# Recognizing a charged surface on a HAD family hydrolase

A charged protein surface is already well served by water, and a binder must repay the cost of displacing it. The site considered here, on a HAD family hydrolase from Lachnospiraceae, poses that problem across several helices and loops, where acidic and basic side chains lie among nonpolar ones.

Target sequence: MNYKAVIFDMDGTVLNTIEDLTDSVNYIMRKFDLPEKTLDKVKHSVGSGAAVLMERILPEGMDKERFNEILEAYKAYYFDHCNIKTGPYKHIPELLAELKKRGYKMAIVSNKSMGAVKELRDLYFKDYVDVAIGVAEGLERKPAPDECLEAIKQLGVSKEECIYVGDSEIDHLTAVNTGLKCISCLWGFRTKEELLKVGAGDNYFVNDPLEILEILK

Starting binder sequence: NEYKELLDLAFDFSKEIKERVEELEEKYDAYLIPEGAEADEDGSISLVVALAGKNGKVFNISVYSRVKDTEEAEEAFEKFMEKLEELEEELEKQ

Co-folded model of the target and the binder:
Amino acid sequence: MNYKAVIFDMDGTVLNTIEDLTDSVNYIMRKFDLPEKTLDKVKHSVGSGAAVLMERILPEGMDKERFNEILEAYKAYYFDHCNIKTGPYKHIPELLAELKKRGYKMAIVSNKSMGAVKELRDLYFKDYVDVAIGVAEGLERKPAPDECLEAIKQLGVSKEECIYVGDSEIDHLTAVNTGLKCISCLWGFRTKEELLKVGAGDNYFVNDPLEILEILK
Amino acid sequence: NEYKELLDLAFDFSKEIKERVEELEEKYDAYLIPEGAEADEDGSISLVVALAGKNGKVFNISVYSRVKDTEEAEEAFEKFMEKLEELEEELEKQ
């Protein structure tokens, strides 16, 4: 296959965000006098948006008014504290520089808001990543194919020229729904065993970003 | 206000989605991945279910809508539940 474009997930793939996510969860847990959560619990709870994250970590049976109060506080706090310990994973900058040198077009697609995704792309990847797509009106969120199809359109390539890179079951499902080959990254938020359970066995699997260069040659 | 009402609806939608998803998992021996509803201050609502079928086939539905009021949010939810019913029909064929 002759790929010309690479579409990346953000959290757990190109950006290591779990410490800021965990700090924000635990700030909120302390604020509302609730038990703190481990980094591993938060890692396995993220990926489907803030409401699903809160549902997974808050006590079962919480009344609607209190749940929404906590959810709102979490969203506000994380928005202001999402970039303290966050940074690219080891070898991600080198990967992106080499892909750009080889003439690949690159996009990021994420279930973060469109504004947040574009801001983080500008902060960490502005020299390399041409397109950043997040949650926006008219685009169904991942695992729907909408964000990837919009990225492909803006990149000006065909689906057959694109490969998807992500770390979670949402990424696998997104690639399937879009009709893209998927590279599953094992440095992020899921183990290989977890990905195999959702049918990712035909994906490429990589332990280091630079291994992606061997797939794409 | 309108956003608070949308948050309340998203909570109710999430409970109904989760309940329905659990029924589908049990009835069809299916494997479901994330479910729920989320509302944002911009007047948007997201409704998501993903289902990994037992033959490696992936089924998913989602709806994202910018809504003007709770009536439009209810319409988005009804559309989502219709898609979920279509998914059940696909599961029956397996």

All structures and effects on binding described here come from computation, not from experiment.

The binder is a 94-residue minibinder. Its first helix lies against target K64, F67, N68 and E72, its three strands reach the target loops around S48 and R141, and its second helix pairs a lysine with target E140. Each new design is made from the working design, the best so far, and judged against it. Residues belong to the binder unless marked as the target's.

## The first strand and the target loops

When P34E is introduced into the starting binder, predicted binding improves. On the first strand, glutamate rests against target S48 and I170 just as proline does, so these contacts alone do not explain the gain. An acid may suit the nearby positive charge of target R141. P34E is carried into the working design.

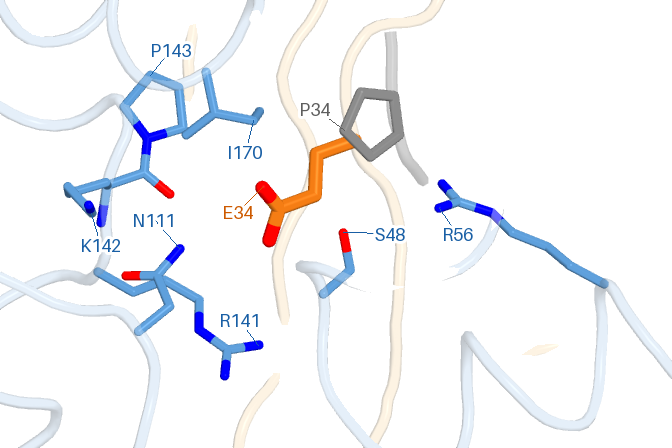
P34E, with the old side chain in gray, the new one in orange, and target residues including S48, R141 and I170 in blue. Throughout, dashed lines are the polar contacts of just the one model drawn; the text goes by what most predictions agree on, which may be fewer bonds.

## The first helix and the sheet face

The calculations indicate that F11N strongly disfavors complex formation. F11, on the first helix, lies against target K64 and F67, whereas the asparagine design cannot be placed reliably on the target. A small polar amide probably cannot replace a broad ring beside a phenylalanine and the hydrocarbon stem of a lysine.

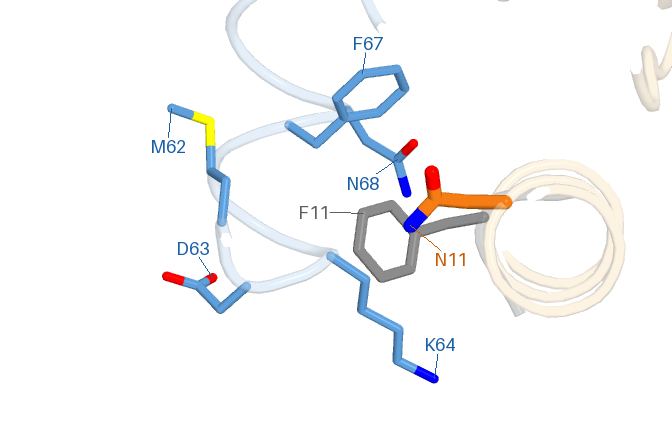
F11N beside target K64, F67 and N68.

Pairing F11M with A50Y brings a large predicted loss in complex formation. Methionine keeps position 11 nonpolar but removes the ring that meets target K64 and F67. Tyrosine adds bulk on the second strand, where binder A50 has no persistent partner. No dependable bound arrangement emerges, and either mutation could be responsible.

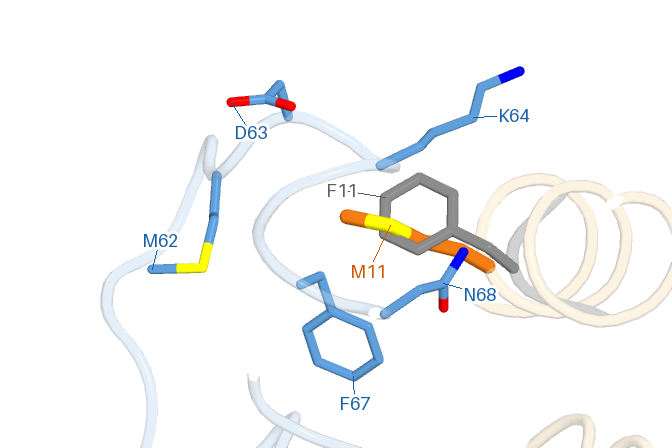
F11M near target K64, F67 and N68.

After A50V, the binder is expected to bind about as before. Valine reaches target P143, which alanine does not steadily touch, and the backbone of A39 gains a hydrogen bond to target K75. These additions bring no clear benefit, so the working design keeps alanine.

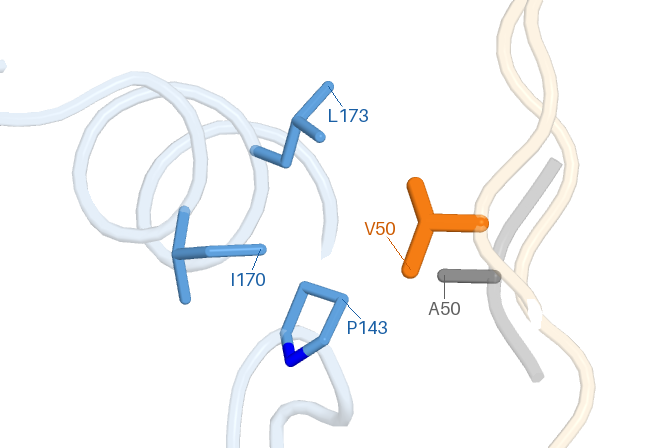
Binder mutation A50V with target P143, I170 and L173.

With F11Q present, the binder's hold is expected to loosen sharply. The ring's packing against target K64 and F67 again gives way to an uncertain placement of the binder. Glutamine is longer than asparagine, which suggests that extra reach cannot make up for lost nonpolar surface.

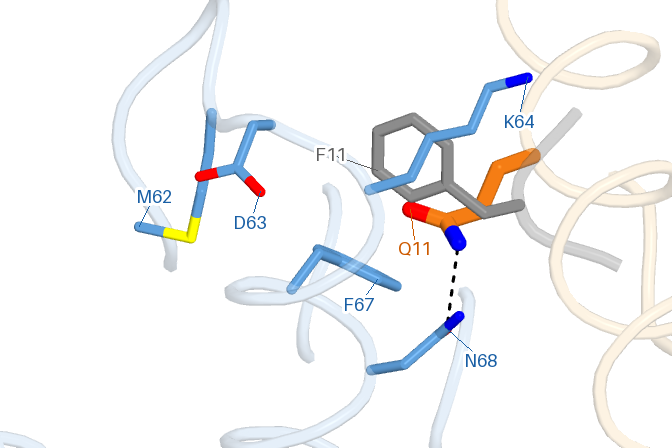
F11Q alongside target K64, F67 and N68.

When V58F is introduced, predicted binding holds steady. On the third strand, phenylalanine keeps valine's contact with target L173 and extends to target H172, while S46 gains a hydrogen bond to target R141. The position appears to have room for a ring without rewarding it, and valine stays.

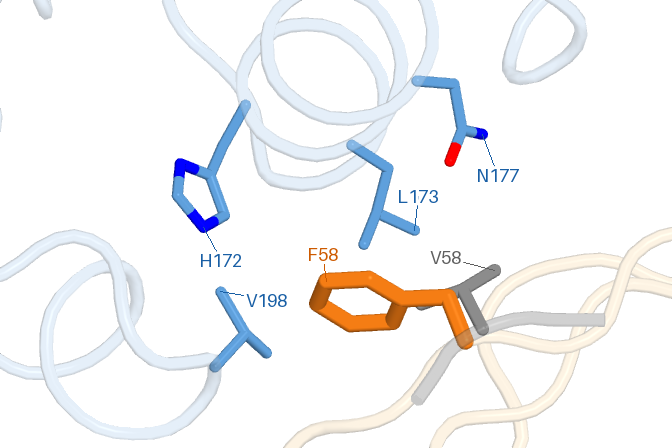
V58F among target H172, L173 and N177.

The calculations indicate that L7E and D12E together strongly disfavor the complex. In the working design, L7 leans on target E72 and forms a backbone hydrogen bond with target N68, while D12 makes a salt bridge to target K64. The mutant has no convincing bound geometry. Placing an acid beside target E72 is a plausible cause, although lengthening the acid at position 12 may contribute.

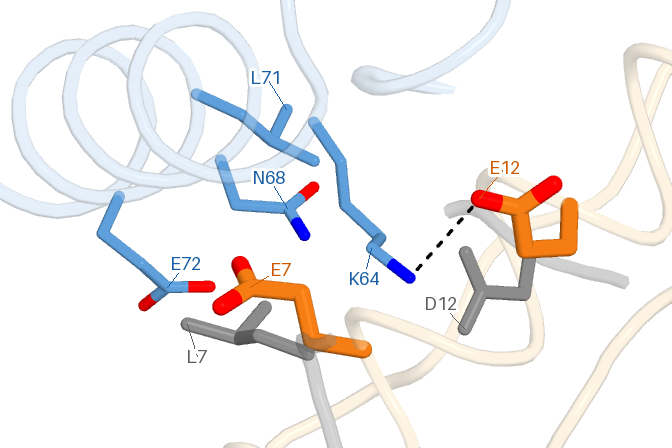
L7E and D12E with target K64, N68 and E72.

For E38D, the computed consequence is essentially no difference in complex formation. The shorter acid on the first strand stays against target A51, adding a hydrogen bond to that residue's backbone and a salt bridge to target K75. Elsewhere, the A39 backbone bonds to target K75 and E41 no longer approaches the like charge of target E72, but Y3 loses its hydrogen bond to that glutamate. These changes may offset one another, and E38 is retained.

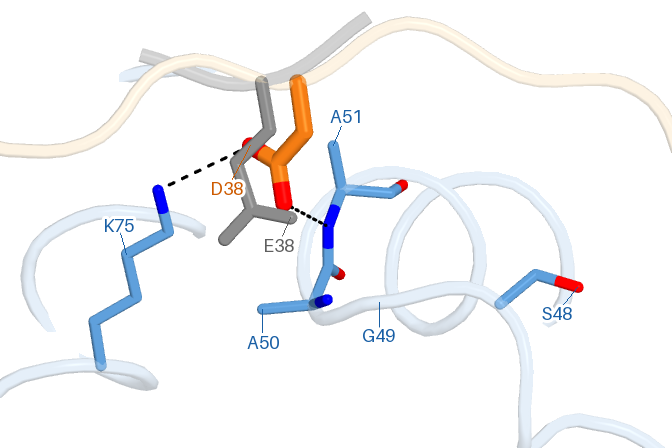
E38D near target A50, A51 and K75.

## Around target R141 and the flanking salt bridges

After V48F, the binder is predicted to bind much more tightly. Valine on the second strand has no lasting contact, whereas phenylalanine reaches target S48, V52 and R141. The ring probably fills space that valine leaves open, offering a flat surface suited to both a nonpolar side chain and an arginine. The A39 backbone also bonds to target K75, and E35 is no longer close to the like-charged target E55. V48F joins P34E in the working design.

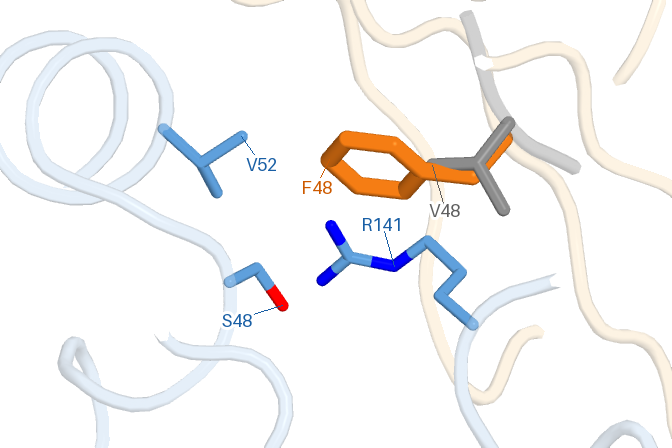
V48F with target S48, V52 and R141.

With F48Q and K83E both present, the predicted hold loosens greatly. Glutamine still touches target R141 but gives up target S48 and V52. On the second helix, reversing the charge of K83 removes its salt bridge to target E140. New salt bridges from E38 to target R141 and from R66 to target E137 come with other polar losses and do not rescue the design. The cost cannot be divided between the two mutations.

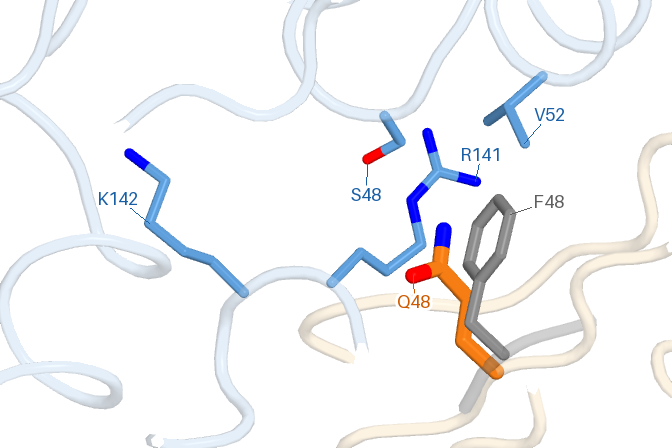
F48Q beside target S48, V52 and R141.

When D12W and K83W are introduced, predicted binding declines. The original residues form salt bridges with target K64 and E140, respectively, and neither tryptophan finds a stable partner. D8 takes up the pairing with target K64, but K18 loses its bridge to target E55. Aromatic bulk seems a poor exchange for charge in at least one of these positions.

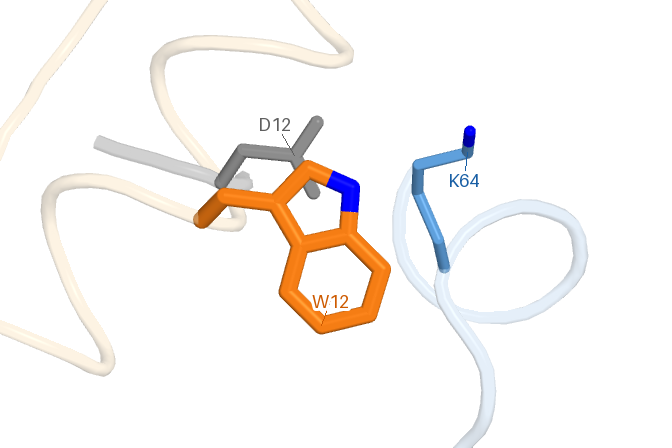
D12W and target K64.

The calculations indicate that S62V disfavors complex formation. Serine on the third strand touches target R141, and valine touches target E140 as well. A branched hydrocarbon may shield these charges from water while offering no hydrogen bond in return. Losses elsewhere could also matter, since A39 and D40 release target K75 and Y64 leaves target V135.

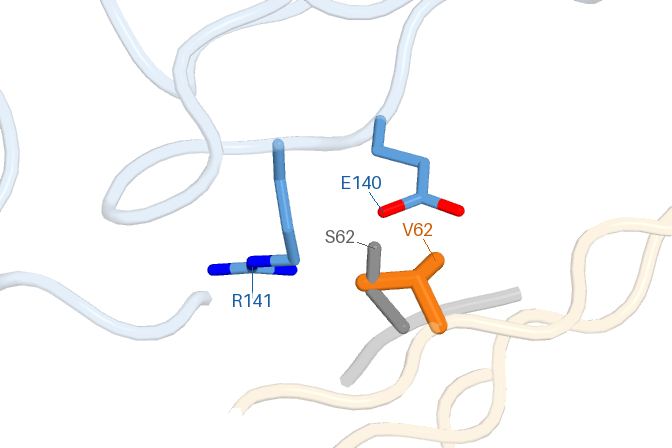
S62V next to target E140 and R141.

The computed consequence of F48P is a large loss in complex formation. Proline maintains none of the ring's contacts with target S48, V52 and R141, and E35 again approaches target E55. This supports a packing role for F48, though proline, which lacks a backbone NH, may also distort the strand.

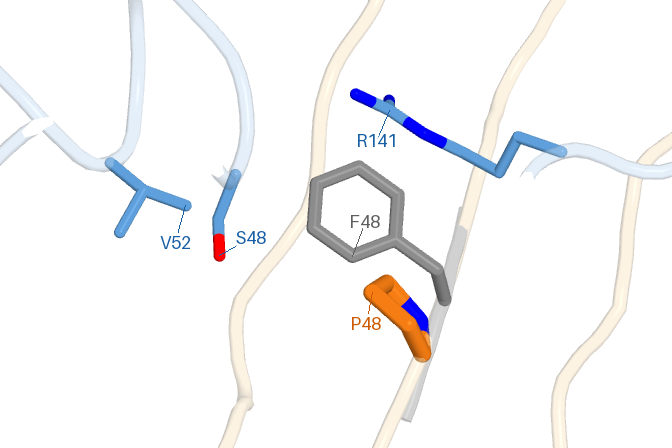
F48P with target S48, V52 and R141.

After E34F, the binder is predicted to bind more loosely. In the current working design, E34 forms a hydrogen bond with target S48 and a salt bridge with target R141 while touching target I170. Phenylalanine trades the polar bonds for a nonpolar setting of target P143, I170 and L173, and neighboring I33 loses its own contact with target L173. Since glutamate outperforms both proline and phenylalanine, its charge and hydrogen bonding probably matter here.

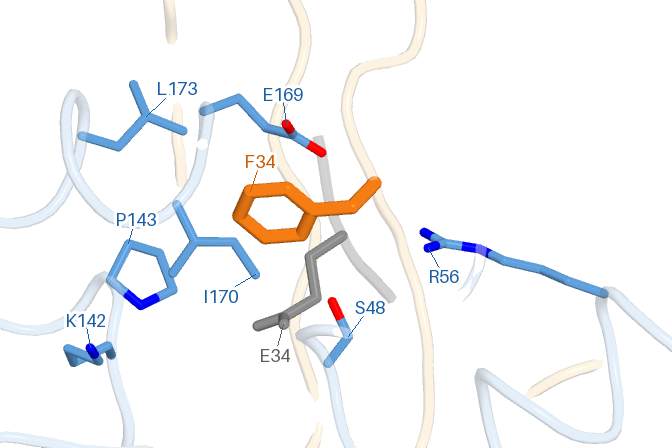
E34F among target S48, P143, I170 and L173.

## The first helix and the sheet margins

With L7G present, the binder's hold is expected to loosen. Leucine's contact with target E72 disappears, and glycine offers only a backbone hydrogen bond to target N68. Lost packing and glycine's tendency to destabilize helices are both plausible causes. The working design keeps L7.

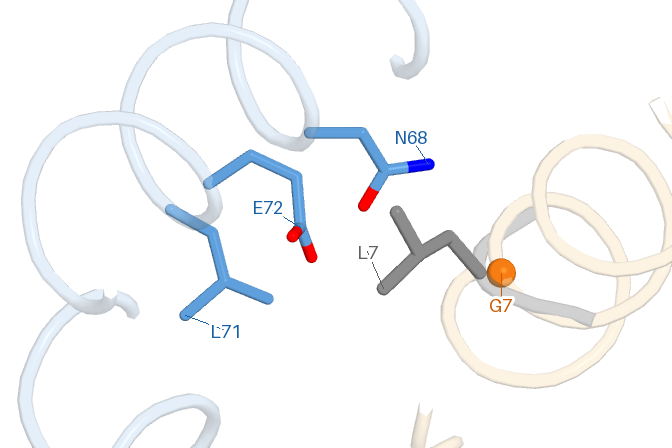
L7G near target N68, L71 and E72.

When F11W and A52L are introduced together, predicted binding improves. Tryptophan preserves the contacts with target K64 and F67 using a larger ring system. On the second strand, leucine reaches target V198 where alanine has no regular partner, and V58 gains contact with target P143. Added nonpolar packing may explain the gain, but neither mutation can be credited alone. Both enter the working design.

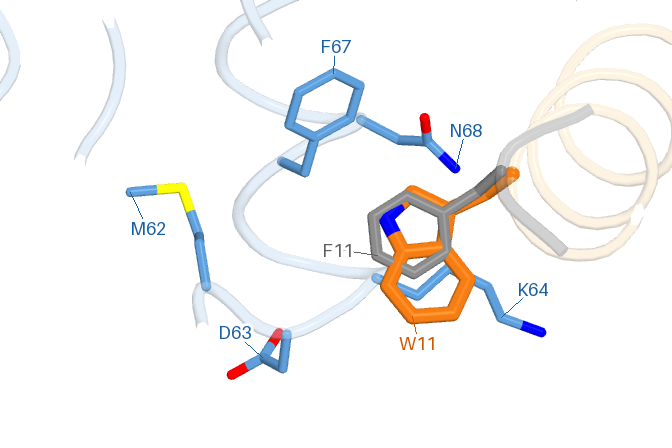
F11W beside target K64, F67 and N68.

The calculations indicate that E35M with S65A is roughly neutral toward complex formation. Before and after, position 35 on the first strand only grazes target V52, and position 65 on the third only brushes target E137. Y31 and E38 gain contacts with target K197 and G49, respectively, while K18 loses its bridge to target E55. The mutated sites may be too peripheral to matter, and neither change is kept.

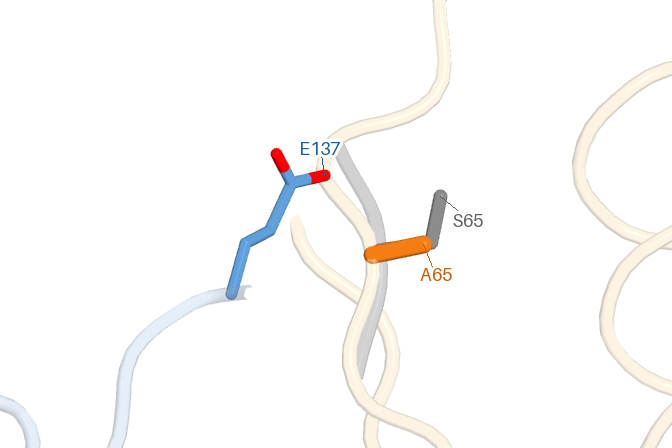
S65A and target E137.

For R20K, the predicted consequence is no appreciable difference in complex formation. Neither side chain at this first-helix position engages the target consistently, and the positive charge is conserved. The working design keeps arginine.

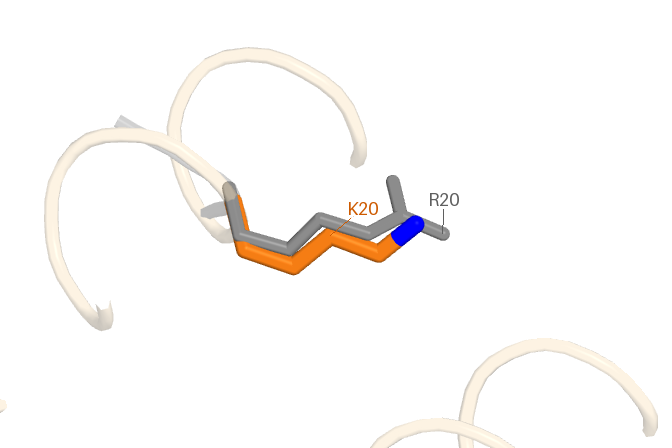
R20K, with no target residue near enough to be drawn.

## The assembled interface

The best design overall carries F11W, P34E, V48F and A52L. It is predicted to bind far better than the starting binder, and its interface is modelled with confidence.

Final binder sequence: NEYKELLDLAWDFSKEIKERVEELEEKYDAYLIEEGAEADEDGSISLFVALLGKNGKVFNISVYSRVKDTEEAEEAFEKFMEKLEELEEELEKQ

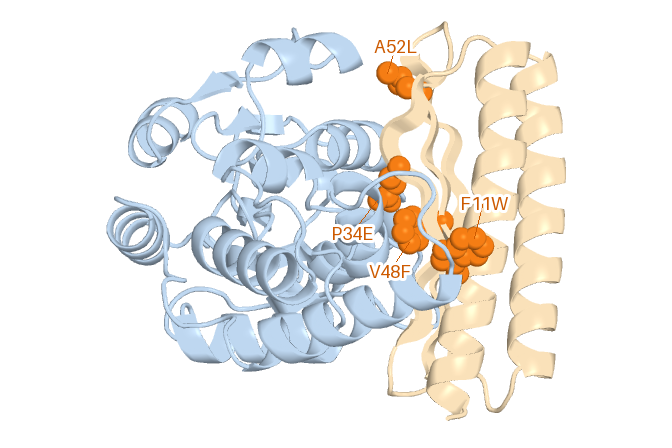
The whole final complex, with the target in pale blue, the binder in pale orange, and the side chains that differ from the start as orange spheres.

The predictions favor aromatic side chains at two separate places on the binder: phenylalanine at position 48, against target S48, V52 and R141, and phenylalanine or tryptophan at position 11, against target K64 and F67. They also favor glutamate at position 34, paired with target S48 and R141, leucine at position 7, and serine over valine at position 62. Leucine at position 52 and the salt bridges from D12 and K83 to target K64 and E140 appear worth keeping, though their support comes only from paired mutations.

The same predictions argue against polar amides at position 11, proline at position 48, glycine at position 7, and phenylalanine in place of E34. Extra contact alone, as at binder positions 50 and 58, earns little. What this target appears to want is broad nonpolar packing at a few specific sites, with polar partners left in place beside its charged loop.